# A helical minibinder for a bacterial nucleotidyltransferase domain protein

The target is a bacterial polymerase beta nucleotidyltransferase domain-containing protein.

Target sequence: MDRNDALDIARKFASAVHANYHCRSVFLFGSHARGMNREESDIDIAVILEEFKNPMDIRLELMRLRRKIDSRIEPHPFRAKDFTPSNPIAHEILKSGRRIKTEAQPRWEKQQKKGKPISANPLI

Starting binder sequence: NSPEQDDLDLKLFAIQKMYAFLERLLKKVGSGANKRFVRNEMAKTMAIIKQTKRDLVEDAASQ

The two are predicted to dock like this:
């Protein structure tokens, strides 16, 4: 599988994640991000969520979600507060990974009115 | 398999994949402090693997 196929798969997964979760960003990383992949390699996708209670539960939910897209996807959930360069795991992903382009406003957020959020994005 | 057994199997698979990822990462980090951090995460992950394997055995025995 080449890099363009992995990017297409990652974009589909990112869209599904943004539709179902309060997601800040998604990264494709590992061998597929650098074009150094073998055909049966996992597609490593970092999923940065604003918050979740149980890391293993969210990972299982993401593993189930991938079934609708591609079973080679290996999801890696992170809380946004932990996804910083000071975290060695996050640092490696930020260094070698590729951010998957996201919508300006996540769709699930448009349906949520609680907390009257104040937009920090000057383009909204 | 029961729905609970299928969830435990998927959990074990996912945790083992996480462990494999950490093993690859350990080879890439350069500093001793970063290696120690990754090794600590690997130890936590292995503890979860062992507990999940015990849970699978206990669940099968209760069937």
């Amino acid at each position: 599988m080449d890099r363009n196929d992995a990017l297409d798969i990652a974009r589909k997964f990112a869209s599904a994640v943004h539709a179902n979760y309060h997601c800040r960003s998604v990264f494709l990383f590992g061998s597929h991000a650098r074009g150094m992949n073998r055909e049966e390699s996992d597609i490593d996708i970092a999923v940065i969520l604003e918050e979740f209670k149980n890391p293993m539960d969210i990972r299982l939910e993401l593993m189930r979600l991938r079934r609708k897209i591609d079973s080679r996807i290996e999801p890696h959930p992170f809380r946004a507060k932990d996804f910083t360069p000071s975290n060695p795991i996050a640092h490696e992903i930020l260094k070698s990974g590729r951010r998957i382009k996201t919508e300006a406003q996540p769709r699930w957020e448009k349906q949520q009115k609680k907390g009257k959020p104040i937009s920090a994005n000057p383009l909204i | 398999n029961s729905p609970e057994q299928d969830d435990l199997d998927l959990k074990l698979f996912a945790i083992q994949k996480m462990y494999a990822f950490l093993e690859r990462l350990l080879k890439k980090v350069g500093s001793g402090a970063n290696k120690r951090f990754v090794r600590n995460e690997m130890a936590k992950t292995m503890a979860i693997i062992k507990q999940t394997k015990r849970d699978l055995v206990e669940d099968a025995a209760s069937q």

## The binding site

At one end of the site, a target helix presents nonpolar Met56, Leu60 and Met63 alongside Arg59 and Arg64. The middle holds the target's acidic Asp42, Asp44 and Glu74, together with Phe29 and His76, and the far end is formed by Pro88, Ile89 and Glu92, with Arg34 nearby. The 63-residue binder lays helix 1 across this surface, while its helix 2 touches target Pro88 and Ile89.

All structures and effects on binding described here come from computational prediction, and none is measured. Each mutant is compared with the reference, the best design up to that point, which at first is the starting binder.

## Helix 1 against the target's Met56 to Arg64 patch

Lys11Phe, in binder helix 1, lowers predicted affinity. In the reference, Lys11 lies against target Met56 and Leu60, as lysine can do with the hydrocarbon part of its side chain. Phenylalanine might seem a natural partner for these residues, but the mutant has no reliable modelled pose. The position may need a flexible chain with a polar tip.

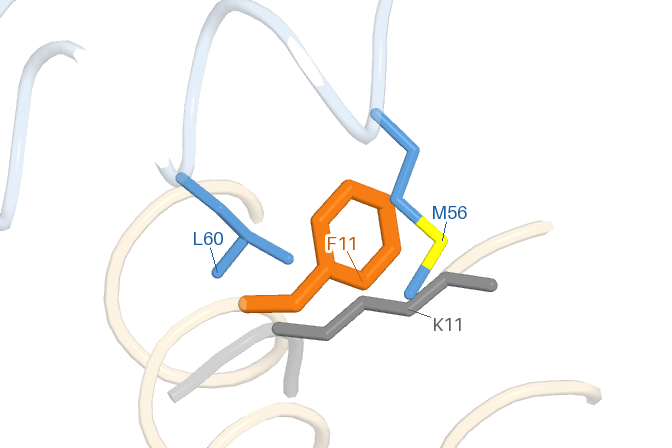
Lys11Phe beside target Met56 and Leu60, with the old side chain in gray, the new one in orange and target residues in blue. Throughout, dashed lines are the polar contacts of just the one model drawn; the text goes by what most predictions agree on, which may be fewer bonds.

Leu10Gly is predicted to be harmful. Binder Leu10 rests on target Leu60 and Arg64, and without it the binder cannot be placed with confidence. Glycine removes the nonpolar side chain and also tends to destabilize helices, so either effect could account for the loss.

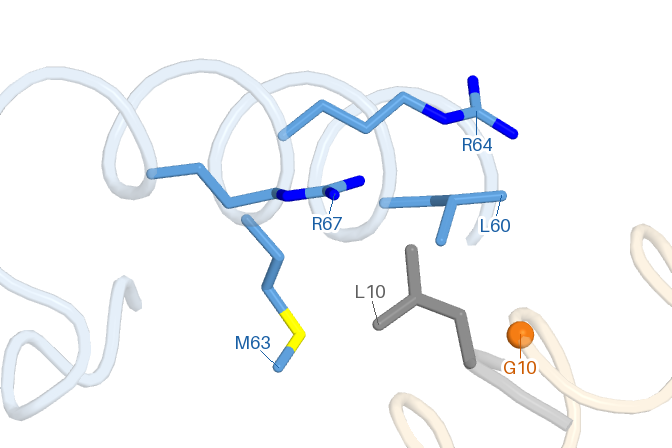
Leu10Gly with target Leu60, Met63, Arg64 and Arg67.

With Met18Leu, predicted affinity is much higher, and this mutant becomes the reference. Both side chains sit against target Arg59 from the middle of helix 1, so the contacts alone do not explain the gain. Leucine is branched and less flexible than methionine, and it may fit the hydrocarbon stretch of the arginine more snugly.

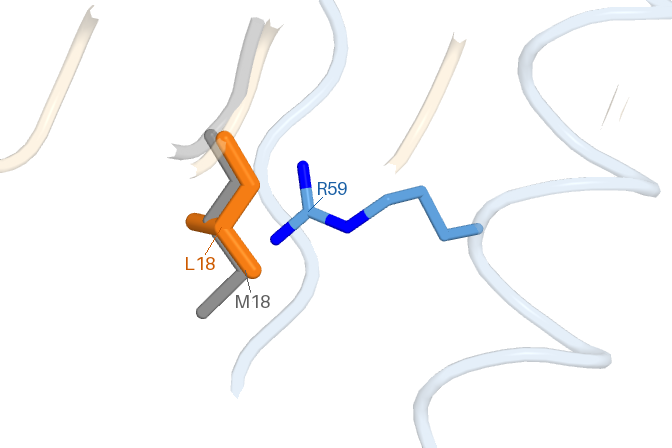
Met18Leu next to target Arg59.

## The loop after helix 1

Val29His gives a lower predicted affinity. Val29, in the binder's loop, only grazes target Glu92, and histidine makes similarly marginal contact with target Pro88. Elsewhere, binder Lys28 gains a salt bridge to Glu92, while binder Leu25 loses its packing on that residue. The new charge pair may be poor compensation for the lost packing.

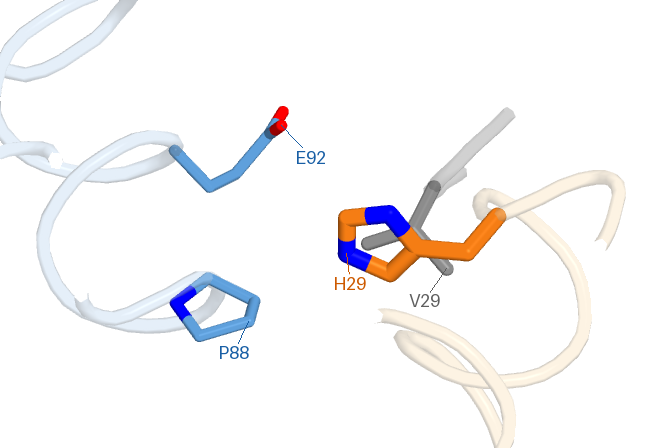
Val29His with target Pro88 and Glu92.

## The central contacts and the Arg34 edge

Leu18Glu is predicted to be harmful. Glutamate keeps the binder's contact with target Arg59 and adds a salt bridge to it, yet ranks below leucine. A plausible reason is that stripping water from the carboxylate costs more than the charge pair returns.

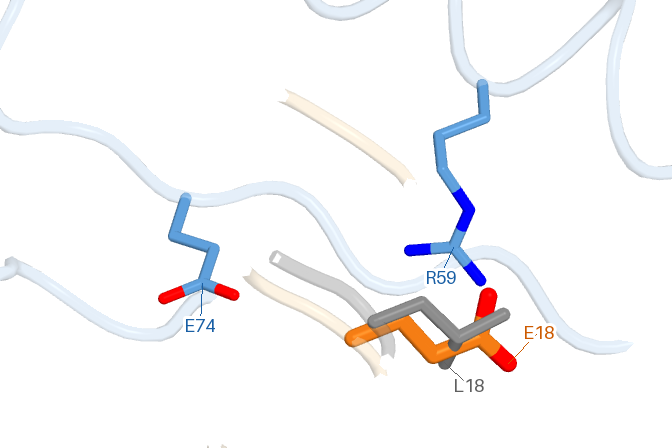
Leu18Glu with target Arg59 and Glu74.

Predicted affinity falls sharply with Phe21Gln. The ring of binder Phe21 nestles against target Phe29, His76 and Ile89, and the glutamine mutant yields no dependable model of the complex. A flexible polar amide is probably a poor substitute for a broad nonpolar face among these aromatic and aliphatic neighbors.

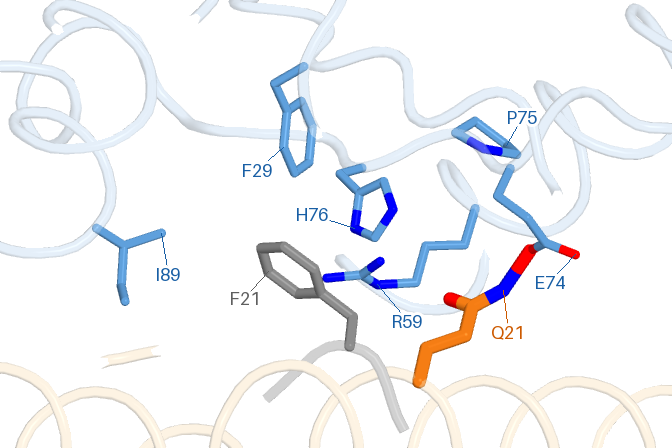
Phe21Gln among target Phe29, Arg59, Glu74, Pro75, His76 and Ile89.

Lys28Trp, at the end of helix 1, is predicted to be very harmful. Binder Lys28 sits close to target Arg34, a like charge, and tryptophan replaces that pairing with packing against the arginine. Locally this looks attractive, but far along the helix binder Leu10 loses contact with target Arg64. The bulky ring may alter how the whole helix is seated.

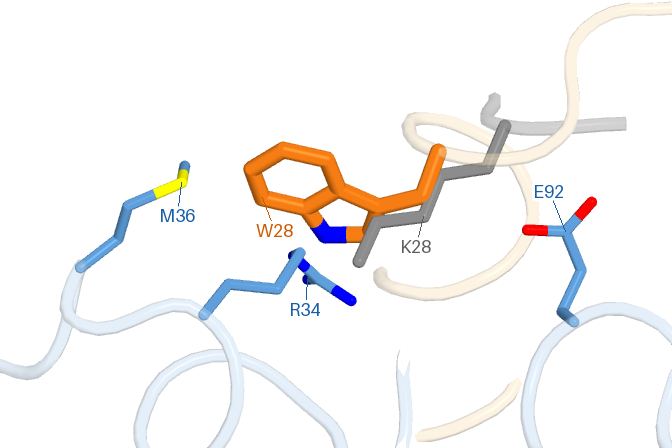
Lys28Trp with target Arg34, Met36 and Glu92.

For Phe21Ile, predicted affinity is much lower. Isoleucine keeps the position nonpolar, but the binder's placement becomes uncertain, leaving no trustworthy counterpart to the ring's contacts with target Phe29, His76 and Ile89. Taken with the glutamine result, this suggests that the size and flat shape of phenylalanine matter, beyond simple hydrophobicity.

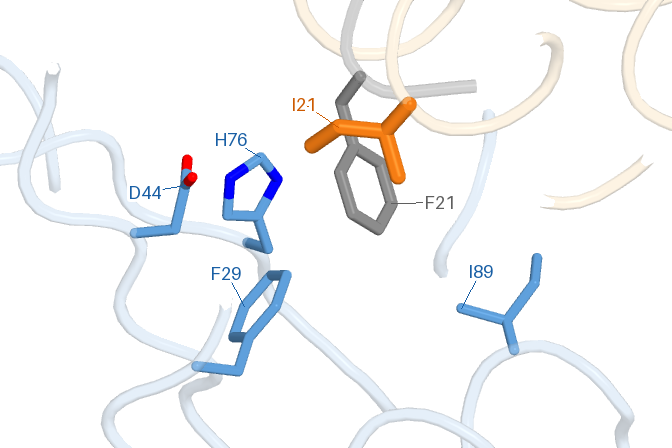
Phe21Ile among target Phe29, Asp44, His76 and Ile89.

## Positions around target Arg59

Ala14Ile greatly lowers predicted affinity. In the current reference, binder Ala14 touches target Met63, whereas isoleucine reaches Met56, Arg59 and Leu60 as well. At the same time, target Arg64 loses both its salt bridge with binder Asp7 and its packing with binder Leu10. The larger side chain seems to act as a wedge where alanine lets the helices lie close.

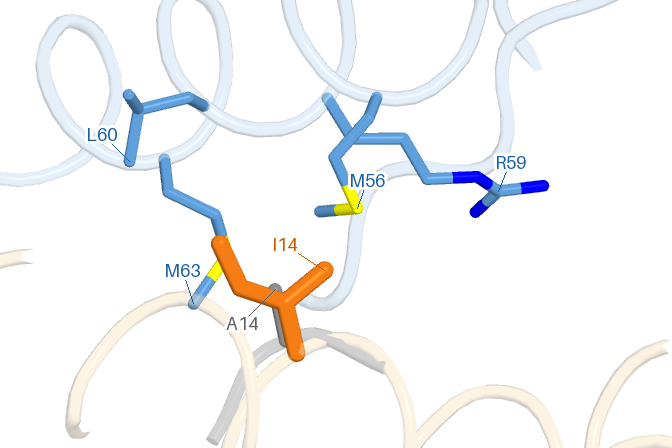
Ala14Ile facing target Met56, Arg59, Leu60 and Met63.

Leu18Ser is predicted to be strongly harmful. Binder Leu18 leans on target Arg59, and with serine no convincing bound arrangement emerges. Serine is probably too short and polar to supply the same packing, and it is also less favorable in a helix.

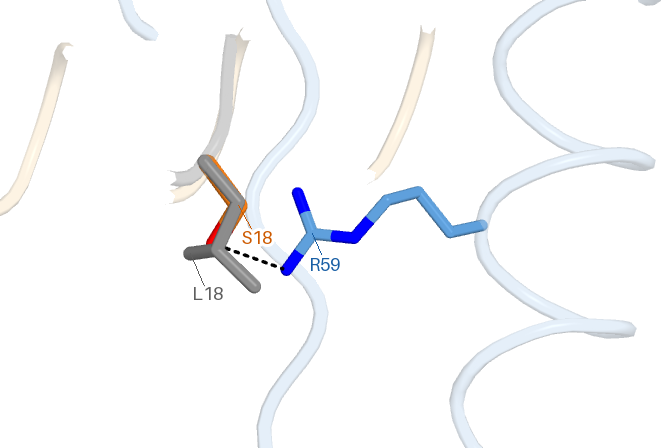
Leu18Ser next to target Arg59.

The Leu18Tyr mutant has lower predicted affinity than the reference. Tyrosine still lies against target Arg59, and binder Ile48 in helix 2 gains a contact with target Met56, so the contacts offer no clear cause. Set beside methionine, glutamate and serine, the result suggests that this position prefers a compact, nonpolar side chain of medium size.

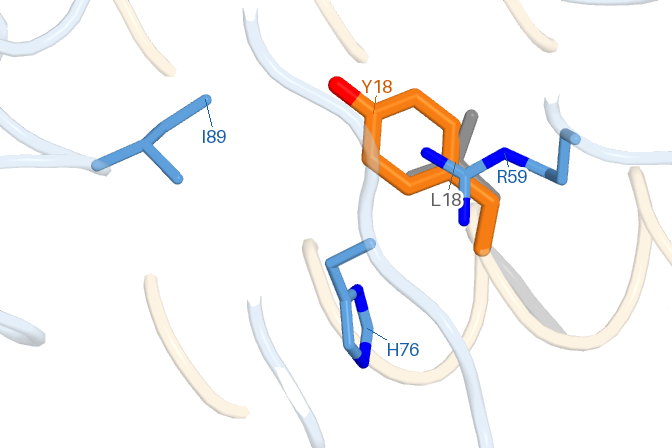
Leu18Tyr with target Arg59, His76 and Ile89.

## The flanks at target Ile89 and Met56

Leu25Met is predicted to be helpful and joins Met18Leu in the reference. Late in binder helix 1, either side chain meets target Ile89 and Glu92. With the partners unchanged, the reason is uncertain, though the longer, unbranched methionine may adapt better to this surface. The reverse exchange is favored at binder position 18, so the choice between these similar residues appears to depend on local shape.

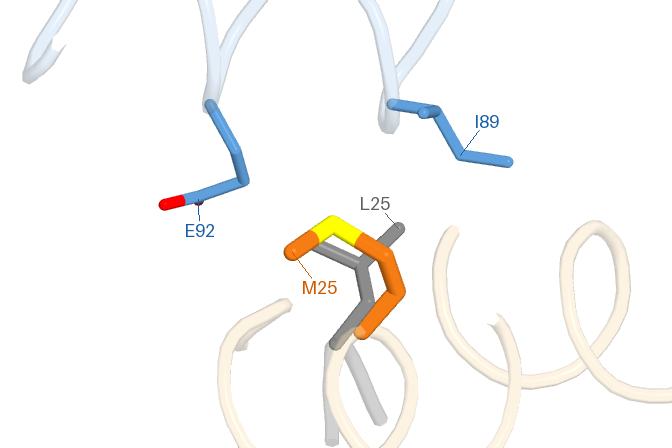
Leu25Met with target Ile89 and Glu92.

With Lys11Trp, predicted affinity is lower. Tryptophan contacts target Met56 and Leu60 just as the binder's lysine does, and its extra bulk brings no new partner. Both aromatic replacements here rank below lysine, which is consistent with a preference for a slender chain or for its positive charge.

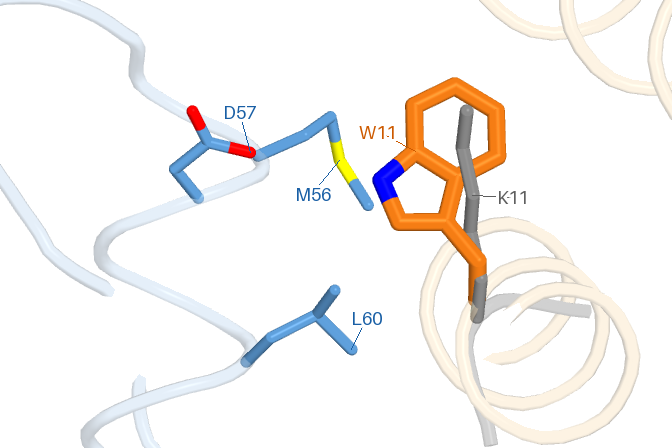
Lys11Trp beside target Met56, Asp57 and Leu60.

Leu22Phe is predicted to be harmless but brings no advantage, so the reference keeps leucine. Binder Leu22 only brushes target Ile89, while phenylalanine makes fuller contact with it. Binder Phe21, Met25 and Phe37 already lie against Ile89, which may leave little to gain from covering it further.

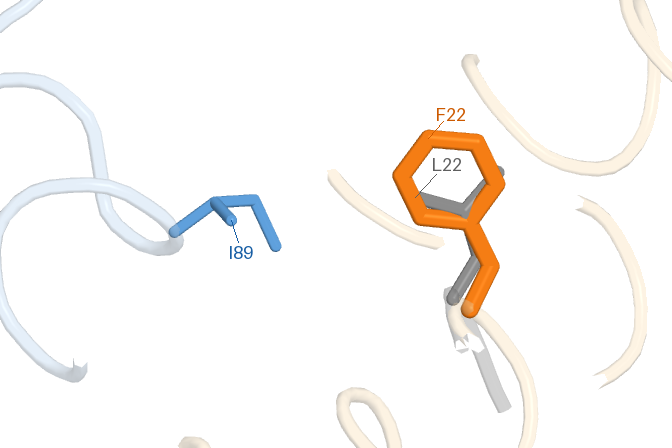
Leu22Phe next to target Ile89.

Ile15Ser raises predicted affinity and is carried into the reference. Binder Ile15 presses against target Met56, which serine scarcely reaches. Contacts form elsewhere, however: binder Leu10 meets target Met63, binder Phe37 meets target Asn87, and binder Ile48 meets target Met56. Removing a branched side chain may let both helices settle against the target. The Ile48 contact also appears with Leu18Tyr, so by itself it does not guarantee a gain.

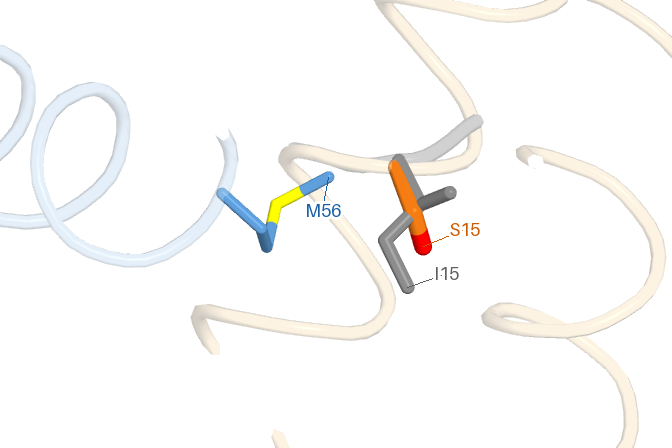
Ile15Ser next to target Met56.

## Beside target Met63

Phe13Tyr leaves predicted affinity about the same and is not kept. Either ring on binder helix 1 rests on target Met63, suggesting that the added hydroxyl is tolerated. The salt bridge between binder Arg24 and target Asp44 disappears in this mutant without an evident net penalty.

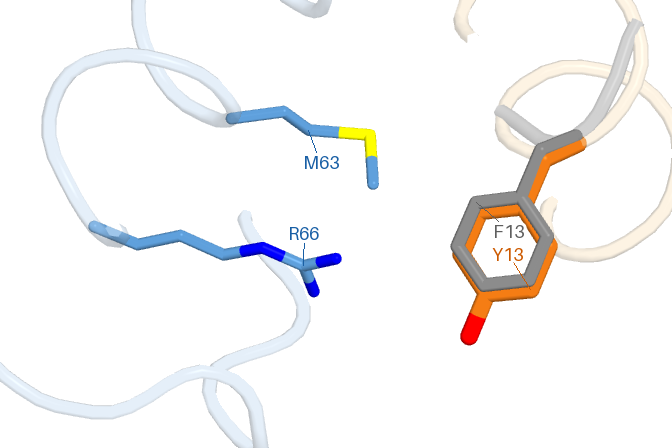
Phe13Tyr with target Met63 and Arg66.

## The interface as a whole

The best design of the series is Ile15Ser/Met18Leu/Leu25Met. Its predicted affinity is much higher than that of the starting binder, and its interface is modelled with confidence.

Final binder sequence: NSPEQDDLDLKLFASQKLYAFLERMLKKVGSGANKRFVRNEMAKTMAIIKQTKRDLVEDAASQ

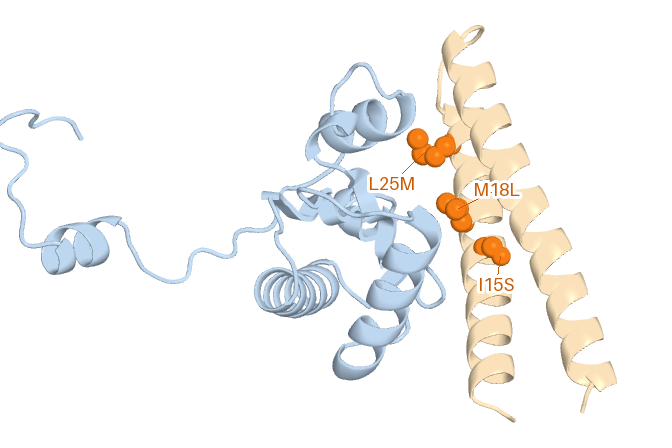
The whole final complex, with the target in pale blue, the binder in pale orange and the Ile15Ser/Met18Leu/Leu25Met side chains as orange spheres.

The predictions favor a binder helix whose nonpolar side chains are closely matched in size to the surface beneath them. On the binder, that means phenylalanine at 21 against target Phe29, His76 and Ile89, leucine at 18 against target Arg59, leucine at 10 against target Leu60, Met63 and Arg64, and methionine at 25 against target Ile89 and Glu92. Small residues are favored at 14 and 15, facing the target helix, and lysine ranks above the aromatic alternatives tried at 11 and 28. Positions 13 and 22 accept the aromatic substitutions tried there without benefit.

Around this core, binder Asp7, Lys17 and Arg24 form modelled salt bridges with target Arg64, Asp42 and Asp44, respectively. From helix 2, binder Asn34 and Phe37 cover the target's Pro88 region, and binder Ile48 reaches target Met56. None of these binder positions is mutated here, so their individual importance remains open.

The predictions argue against trimming binder positions 10, 18 or 21, placing a polar or charged group at 18 or 21, and adding bulk at 11, 14, 28 or 29. They favor close seating of the whole helix over an extra local contact or salt bridge, especially one that comes at the expense of packing elsewhere.